# Strands against a helix: a binder for a YCII-related domain-containing protein

Target, a bacterial YCII-related domain-containing protein: MFIIDLKYIVPLEQLDEHMAAHVKYLDKYYKADVFIMSGRKVPRTGGIILAQADSKEILEKIIADDPFHQHKLAKFTITEFIASQSHPDLKGLIR

Starting binder, a 90-residue minibinder: MSEELRKLAEEAEEFFKKAGITDYEANAYPKQVVFFVDVDPDRELILLLKDKNGKIDVVIFALDASKGEIEEVKGTDLLKALEEAMEALQ

The site on the target is mostly helical. Leu12, Glu13, Asp16, Glu17, Met19, Ala20, Val23, Lys24 and Asp27 lie in helices, with Arg40 on a strand and Arg44 in a loop nearby. So the surface offers a greasy patch with acids and bases around it.

The starting binder meets it with a sheet of five strands. Its Tyr29 packs on the target's Glu13 and Asp16 and hydrogen-bonds to Asp16, and its Gln32 hydrogen-bonds to the backbone of Asp16. Val34 also packs on Asp16, Phe36 covers Met19, Arg40 and Arg44, and Glu44 forms a salt bridge with Arg40. Farther along, Phe61 packs on Ala20, Val23 and Lys24, Ile70 packs on Asp27, and Glu72 pairs with Lys24, while Lys74 sits close to that same lysine with like charge.

Every structure and every verdict here is a model's computed opinion of the interface, not a laboratory measurement.

## Tyr29, Glu44 and the sheet around them

What happens when the binder takes Y29F on strand 1, I46P and K50M on strand 3, and I70T on strand 5, all in one round? It is predicted to bind far more weakly, and the starting design stays the current lead. Tyr29 had packed on the target's Glu13 and Asp16 with a hydrogen bond to Asp16, and Ile70 had packed on Asp27; Ile46 and Lys50 made only light contact. Now the model cannot settle on a placement. Phe29 lacks the hydroxyl that could bond to Asp16, which may contribute, but four mutations share the result.

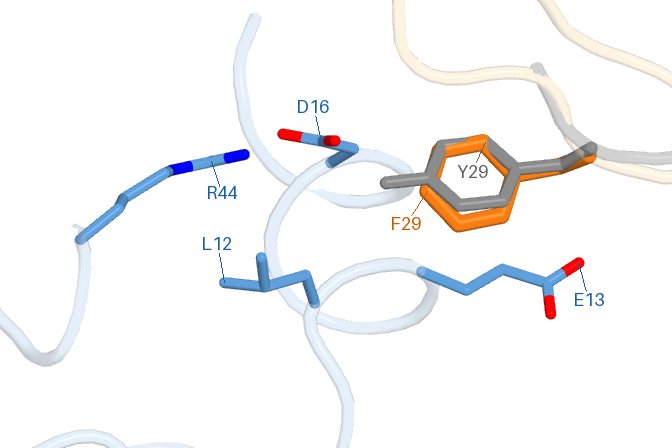
Y29F near the target's Leu12, Glu13, Asp16 and Arg44, laid onto the earlier pose, with the old side chain gray, the new one orange and the target blue. The close-ups each come from a single predicted structure, whose polar contacts are dashed; the description keeps to bonds found in a majority of the models.

Does F15Y, a single mutation on the binder's helix 1, matter? By the score it is level with the current lead, which stays in place. Neither Phe15 nor Tyr15 has a steady contact with the target, so an added hydroxyl there probably has little to act on.

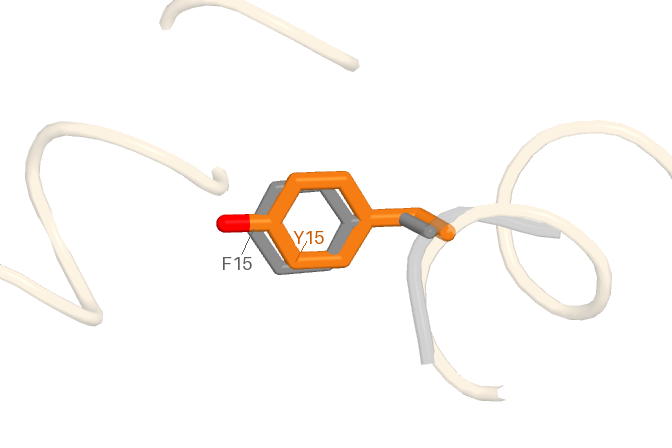
F15Y on the binder's helix 1, with no target residue close enough to be drawn.

What if strand 3 changes at two positions, E44W and L48V? This pair is a far poorer predicted binder, and the current lead is kept. Glu44 had held a salt bridge with the target's Arg40, while Leu48 lightly touched Asp16, Met19 and Ala20. No trustworthy new pose emerges. Tryptophan carries no charge to pair with Arg40, a plausible cost, though L48V cannot be cleared.

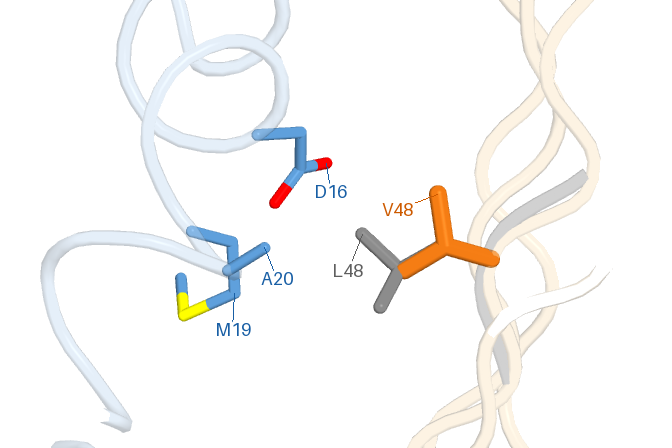
L48V beside the target's Asp16, Met19 and Ala20, laid onto the earlier design's pose.

## Around the target's Lys24

Can strand 5 of the binder do with an amide in place of an acid, as in E72N? The mutation is predicted to be very harmful, and the current lead stands. Glu72 had formed a salt bridge with the target's Lys24. Asparagine is neutral and cannot form one, which probably matters, since this is the only change and the predicted placement falls apart.

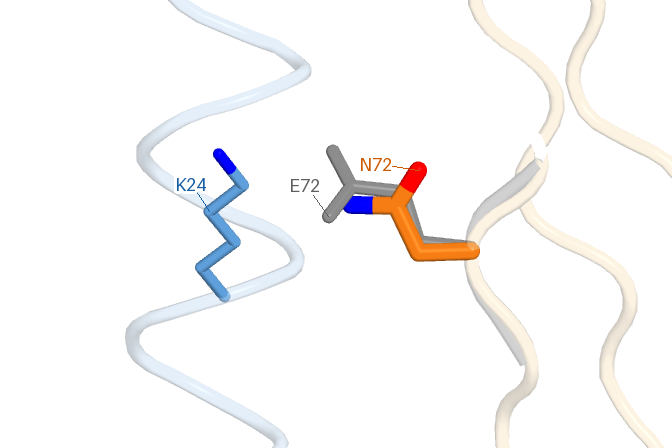
E72N beside the target's Lys24, laid onto the earlier design's pose.

Suppose one hydroxyl leaves and another arrives: Y29F on strand 1 together with F61Y on strand 4. How does the pair fare? It is far inferior by the score, so the current lead does not move. Tyr29 had bonded to the target's Asp16, and Phe61 had packed on Ala20, Val23 and Lys24. With no reliable pose, the new contacts are unknown. Losing the hydroxyl at 29 may hurt, but the round cannot separate it from F61Y.

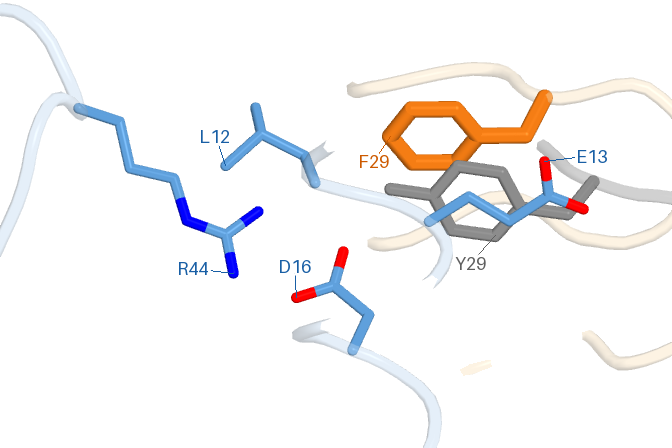
Y29F near the target's Leu12, Glu13, Asp16 and Arg44.

Are gentler swaps safer? Take E25D and Y29L on strand 1, K50R on strand 3 and E72D on strand 5. Together they are predicted to bind far more weakly, and the current lead remains. Glu25 and Lys50 had only brushed the target, at Arg44 and Glu17. Tyr29 had its packing and its bond to Asp16, and Glu72 its salt bridge with Lys24. The interface is no longer predicted with confidence. Leucine has neither ring nor hydroxyl, a likely loss, yet the shorter acid at 72 could also contribute.

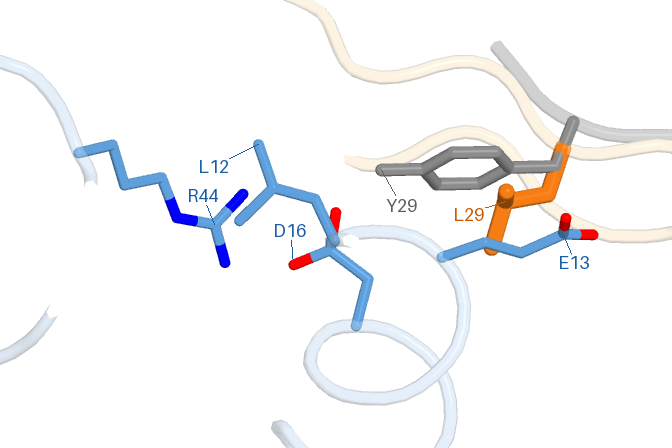
Y29L near the target's Leu12, Glu13, Asp16 and Arg44, laid onto the earlier design's pose.

What do V34A and F36L on strand 2, F61Y on strand 4 and K74L on strand 5 do as a set? The set is a poorer predicted binder, by a plain margin, and the current lead holds. This time there is a pose to inspect, and the binder has shifted. Ala34 still packs on the target's Asp16, but Leu36 has only light contact where Phe36 had covered Met19, Arg40 and Arg44. Tyr61 keeps Ala20 alone, and Leu74 touches nothing steadily. Glu25 gains salt bridges with Arg40 and Arg44, and Tyr29 reaches Leu12, while Gln32, Glu44 and Ile70 lose their contacts. The smaller side chain at 36 may cover less of the target, though no single mutation can be blamed.

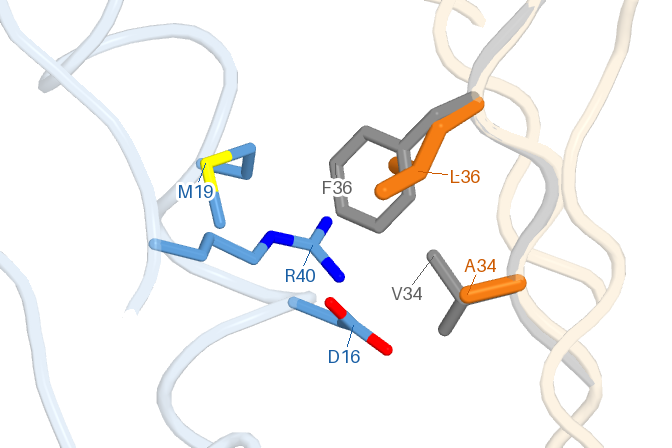
F36L and V34A near the target's Asp16, Met19 and Arg40, with the old binder laid onto the new pose.

And V59E, alone on strand 4? It is predicted to bind more tightly, and it becomes the current lead. Val59 had no steady contact with the target; Glu59 forms a salt bridge with Lys24. The opposite charges offer a simple explanation, and here only one mutation is in play.

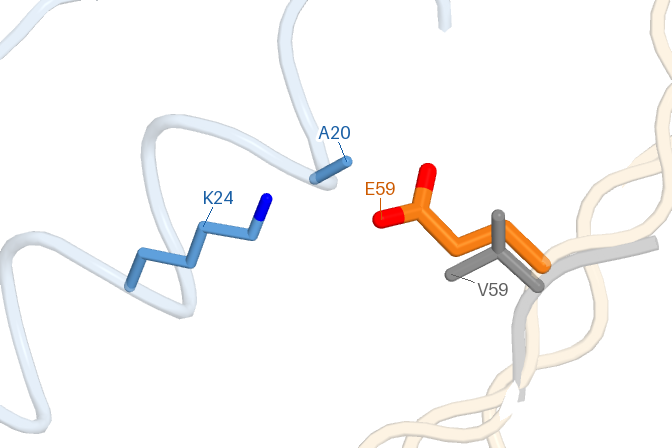
V59E beside the target's Ala20 and Lys24.

## Phe36 and the middle strands

Would a larger aromatic ring serve strand 2 better, as in F36W? No: it is inferior by the score, and the design carrying Glu59 stays the current lead. Trp36 packs on the same target residues as Phe36 did, Met19, Arg40 and Arg44, so the contacts do not explain the drop. The bulkier ring may simply fit less well.

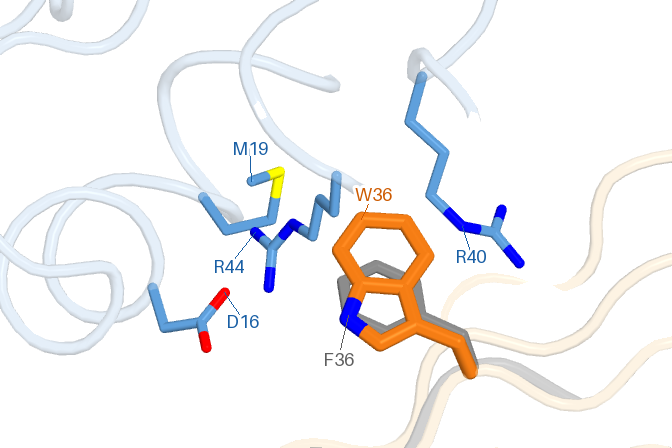
F36W among the target's Asp16, Met19, Arg40 and Arg44.

How does the sheet take Y29S, V34A, E59P and I70P at once? Very badly: the set is predicted to be strongly harmful, and the current lead is unchanged. At stake were Tyr29 and Val34 against the target's Asp16, Glu59 paired with Lys24, and Ile70 on Asp27. No dependable pose replaces them. Proline often disrupts strands, and two arrive here, but the serine and the alanine are also suspects.

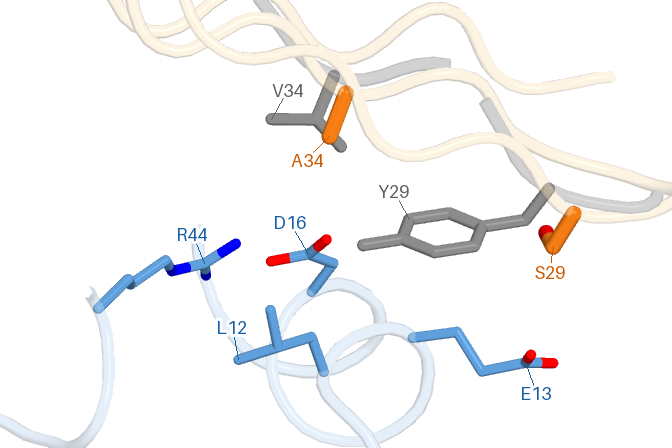
Y29S and V34A near the target's Leu12, Glu13, Asp16 and Arg44.

What about reshaping strand 3 with L48I and K50R? The pair comes out about even, so the current lead is not replaced. Ile48 now packs on the target's Ala20, where Leu48 had made only light contact. Against that, Lys50 had hydrogen-bonded to the backbone of Glu17, while Arg50 makes only loose contact, and Gln32 loses its bond to the backbone of Asp16. Gains and losses may roughly cancel.

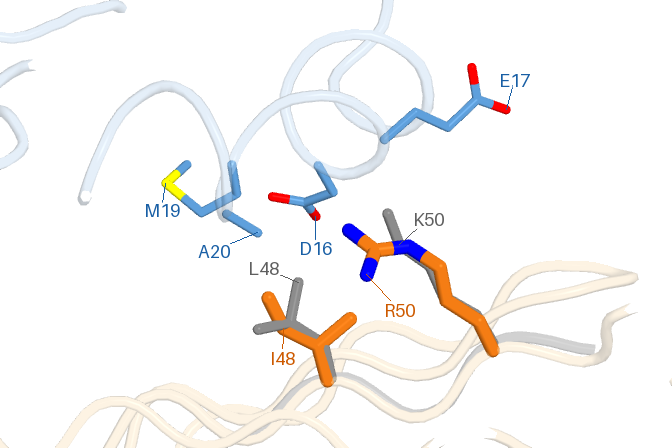
L48I and K50R near the target's Asp16, Glu17, Met19 and Ala20.

Now F15Y on helix 1 joins E44K, L47V and L48I on strand 3. Does that combination help? It is a better predicted binder, and all four mutations carry forward in the new current lead. Positions 15 and 47 have no steady contact before or after. Lys44 gives up the salt bridge that Glu44 had with the target's Arg40, but Glu25 takes up a salt bridge with that arginine. Ile48 packs on Ala20, and Tyr29 now reaches Leu12 too. Removing one acid near Arg40 may leave room for the other, but the credit belongs to the group.

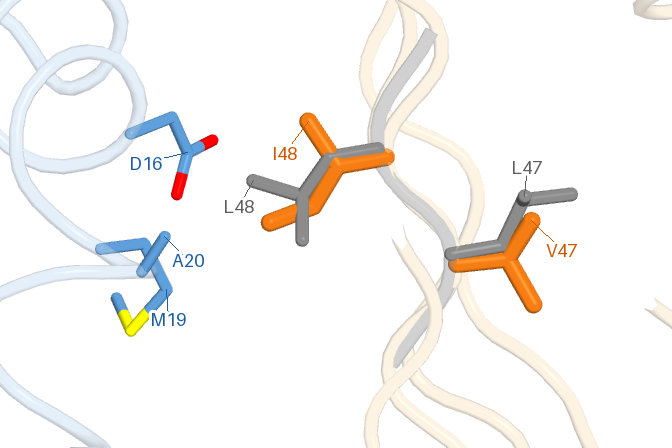
L48I and L47V near the target's Asp16, Met19 and Ala20.

## Strand 2 along Asp16 and Glu17

Can the binder go greasier with E25L on strand 1 and Q32M, V34I and F36L on strand 2? The set is a far poorer predicted binder, and the current lead stays. Glu25 had its salt bridge with the target's Arg40, Val34 packed on Asp16, and Phe36 covered Met19, Arg40 and Arg44; Gln32 made slight contact. The model gives no firm placement for the variant. Leucine at 25 cannot pair with Arg40, one likely cost among four changes.

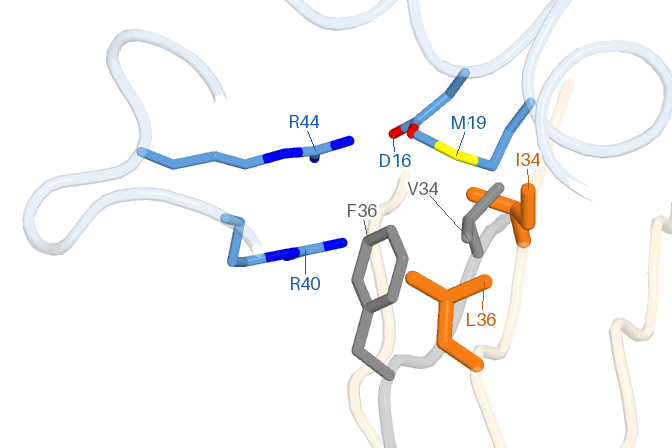
F36L and V34I near the target's Asp16, Met19, Arg40 and Arg44.

What of Q32L on strand 2 with E69P on strand 5? It is predicted to bind far more weakly, so the current lead is retained. Yet the contacts look fuller: Leu32 packs on the target's Asp16 and Glu17, where Gln32 had only grazed the surface, and Pro69 packs on Asp27, where Glu69 had no steady contact. The contacts leave the fall unexplained. A proline in a strand is a reasonable suspect, not a proven one.

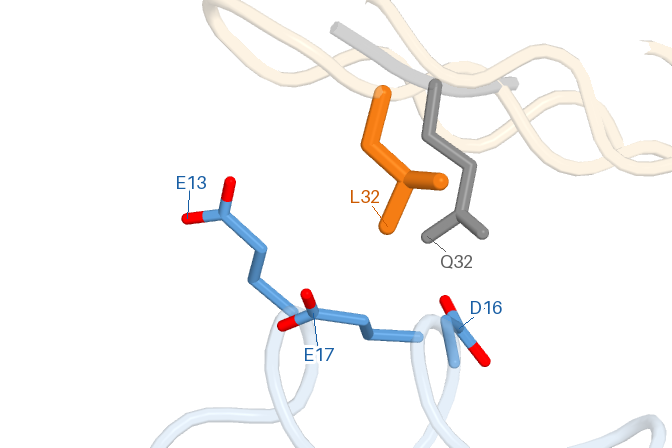
Q32L near the target's Glu13, Asp16 and Glu17.

Does trading charge help, with E25K on strand 1, Q32M and F36I on strand 2, and E59Q on strand 4? It is far inferior by the score, and the current lead persists. The salt bridges from Glu25 to the target's Arg40 and from Glu59 to Lys24 both vanish. Met32 does pack on Glu13 and Glu17, but Ile36 keeps only Met19. The binder shifts: Asn27 gains contact with Asp16 and Lys44 with Val23, while Ile48 loses Ala20 and Phe61 loses Val23 and Lys24. Lost charge pairing probably contributes, within a group of four.

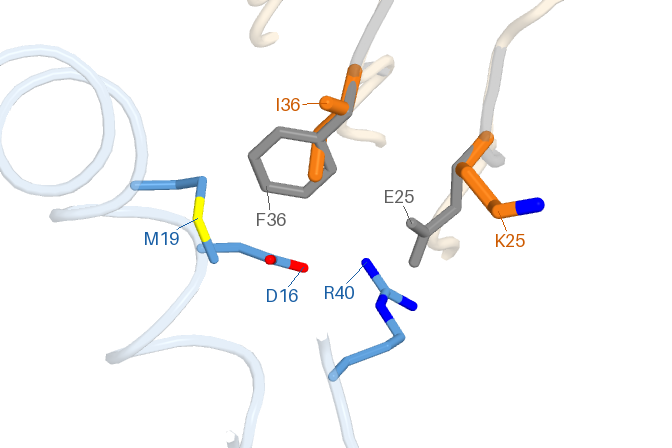
F36I and E25K near the target's Asp16, Met19 and Arg40, with the old binder laid onto the new pose.

Then what if Q32L comes instead with A65M, in a loop of the binder? This pair is predicted to be helpful, and it becomes the current lead. Leu32 again packs on the target's Asp16 and Glu17, replacing the slight contact of Gln32. Residue 65 has no steady contact either way. Leucine's added packing may account for the gain, but A65M has not been tested apart from it.

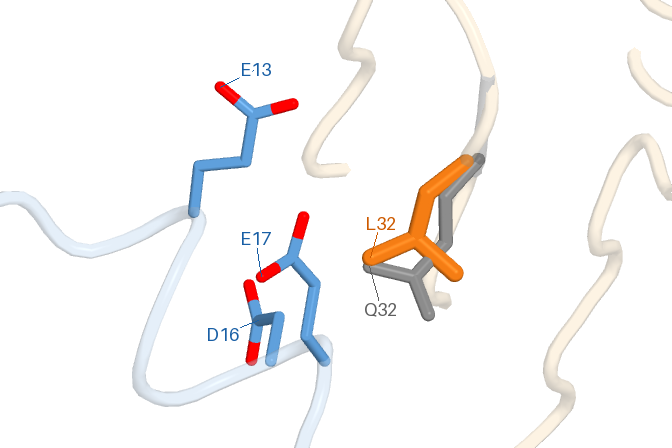
Q32L near the target's Glu13, Asp16 and Glu17.

## Tyr29 and its neighbours

The target's Glu13 and Asp16 are acids, so might a base suit strand 1, as in Y29R? It is predicted to be severely harmful, and the current lead keeps its place. Tyr29 had packed on Leu12, Glu13 and Asp16 and hydrogen-bonded to Asp16. With arginine, the model finds no convincing pose. Opposite charge alone apparently does not replace an aromatic ring with a hydroxyl.

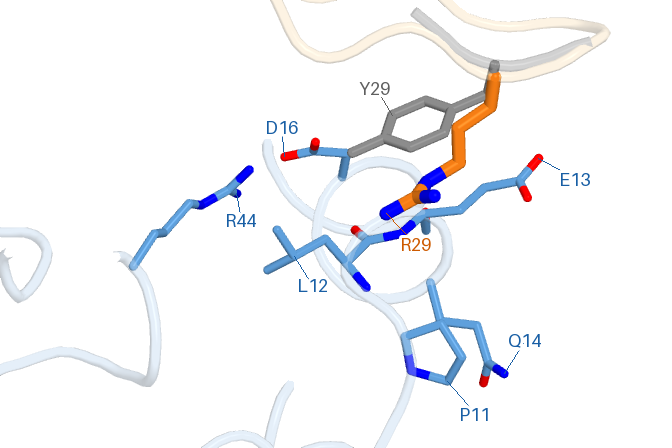
Y29R near the target's Pro11, Leu12, Glu13, Gln14, Asp16 and Arg44, laid onto the earlier design's pose.

And E25N on strand 1, L32F on strand 2, F61D on strand 4 and K74A on strand 5, taken together? They make a far poorer predicted binder, and the current lead is again kept. Glu25 had paired with the target's Arg40, Leu32 had packed on Asp16 and Glu17, and Phe61 had covered Ala20, Val23 and Lys24; Lys74 sat near Lys24 with like charge. No clear interface survives. Aspartate is a small, charged stand-in for a large greasy ring, a likely loss, though the round does not isolate it.

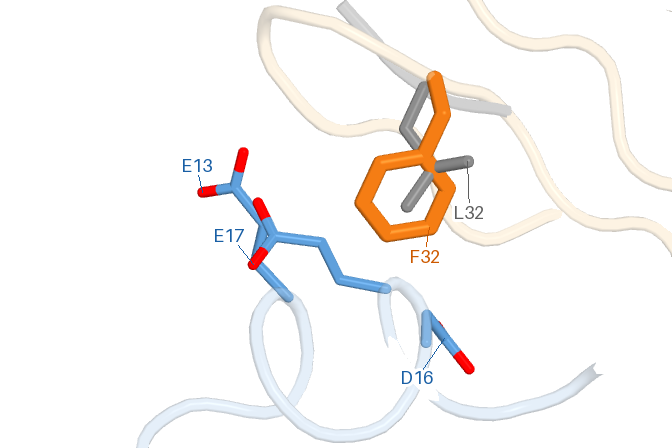
L32F near the target's Glu13, Asp16 and Glu17, laid onto the earlier design's pose.

## What this target wants from a binder

The best design overall is the lead from the Q32L and A65M round, and it is predicted to bind far more tightly than the start: MSEELRKLAEEAEEYFKKAGITDYEANAYPKLVVFFVDVDPDRKLIVILKDKNGKIDVEIFALDMSKGEIEEVKGTDLLKALEEAMEALQ

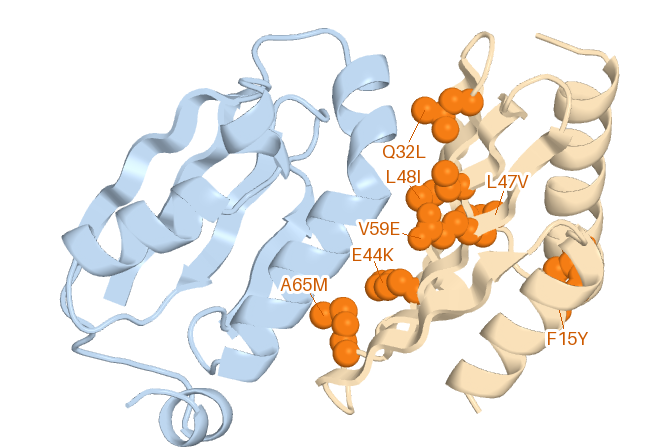
The whole final complex, target pale blue and binder pale orange, with the side chains that differ from the start as orange spheres.

The predictions favor tyrosine at 29, where ring and hydroxyl both meet the target's helix around Asp16. Arginine alone fails there, and phenylalanine, leucine and serine fail only in company. They also favor acids facing Lys24: Glu72, whose loss to asparagine alone is costly, and Glu59, whose arrival alone helps. A third acid, Glu25, pairs with Arg40 in the final design, and every round that changes it does far worse, always alongside other mutations.

Between these charges the surface calls for greasy side chains. Phenylalanine at 36 is favored over tryptophan, and the smaller replacements appear only in losing groups. Phe61, Val34 and Ile70 look worth keeping on similar, unisolated evidence. Leucine at 32 and isoleucine at 48 both appear in the final design, though neither has been tested alone.

What should be avoided? Neutral replacements for the acids at Lys24, first of all. Prolines in the strands are best treated with suspicion, since every round containing one falls far behind, though never with proline as the only change. Lys74, close to Lys24 with like charge, remains an open question, because it was changed only in groups that lost.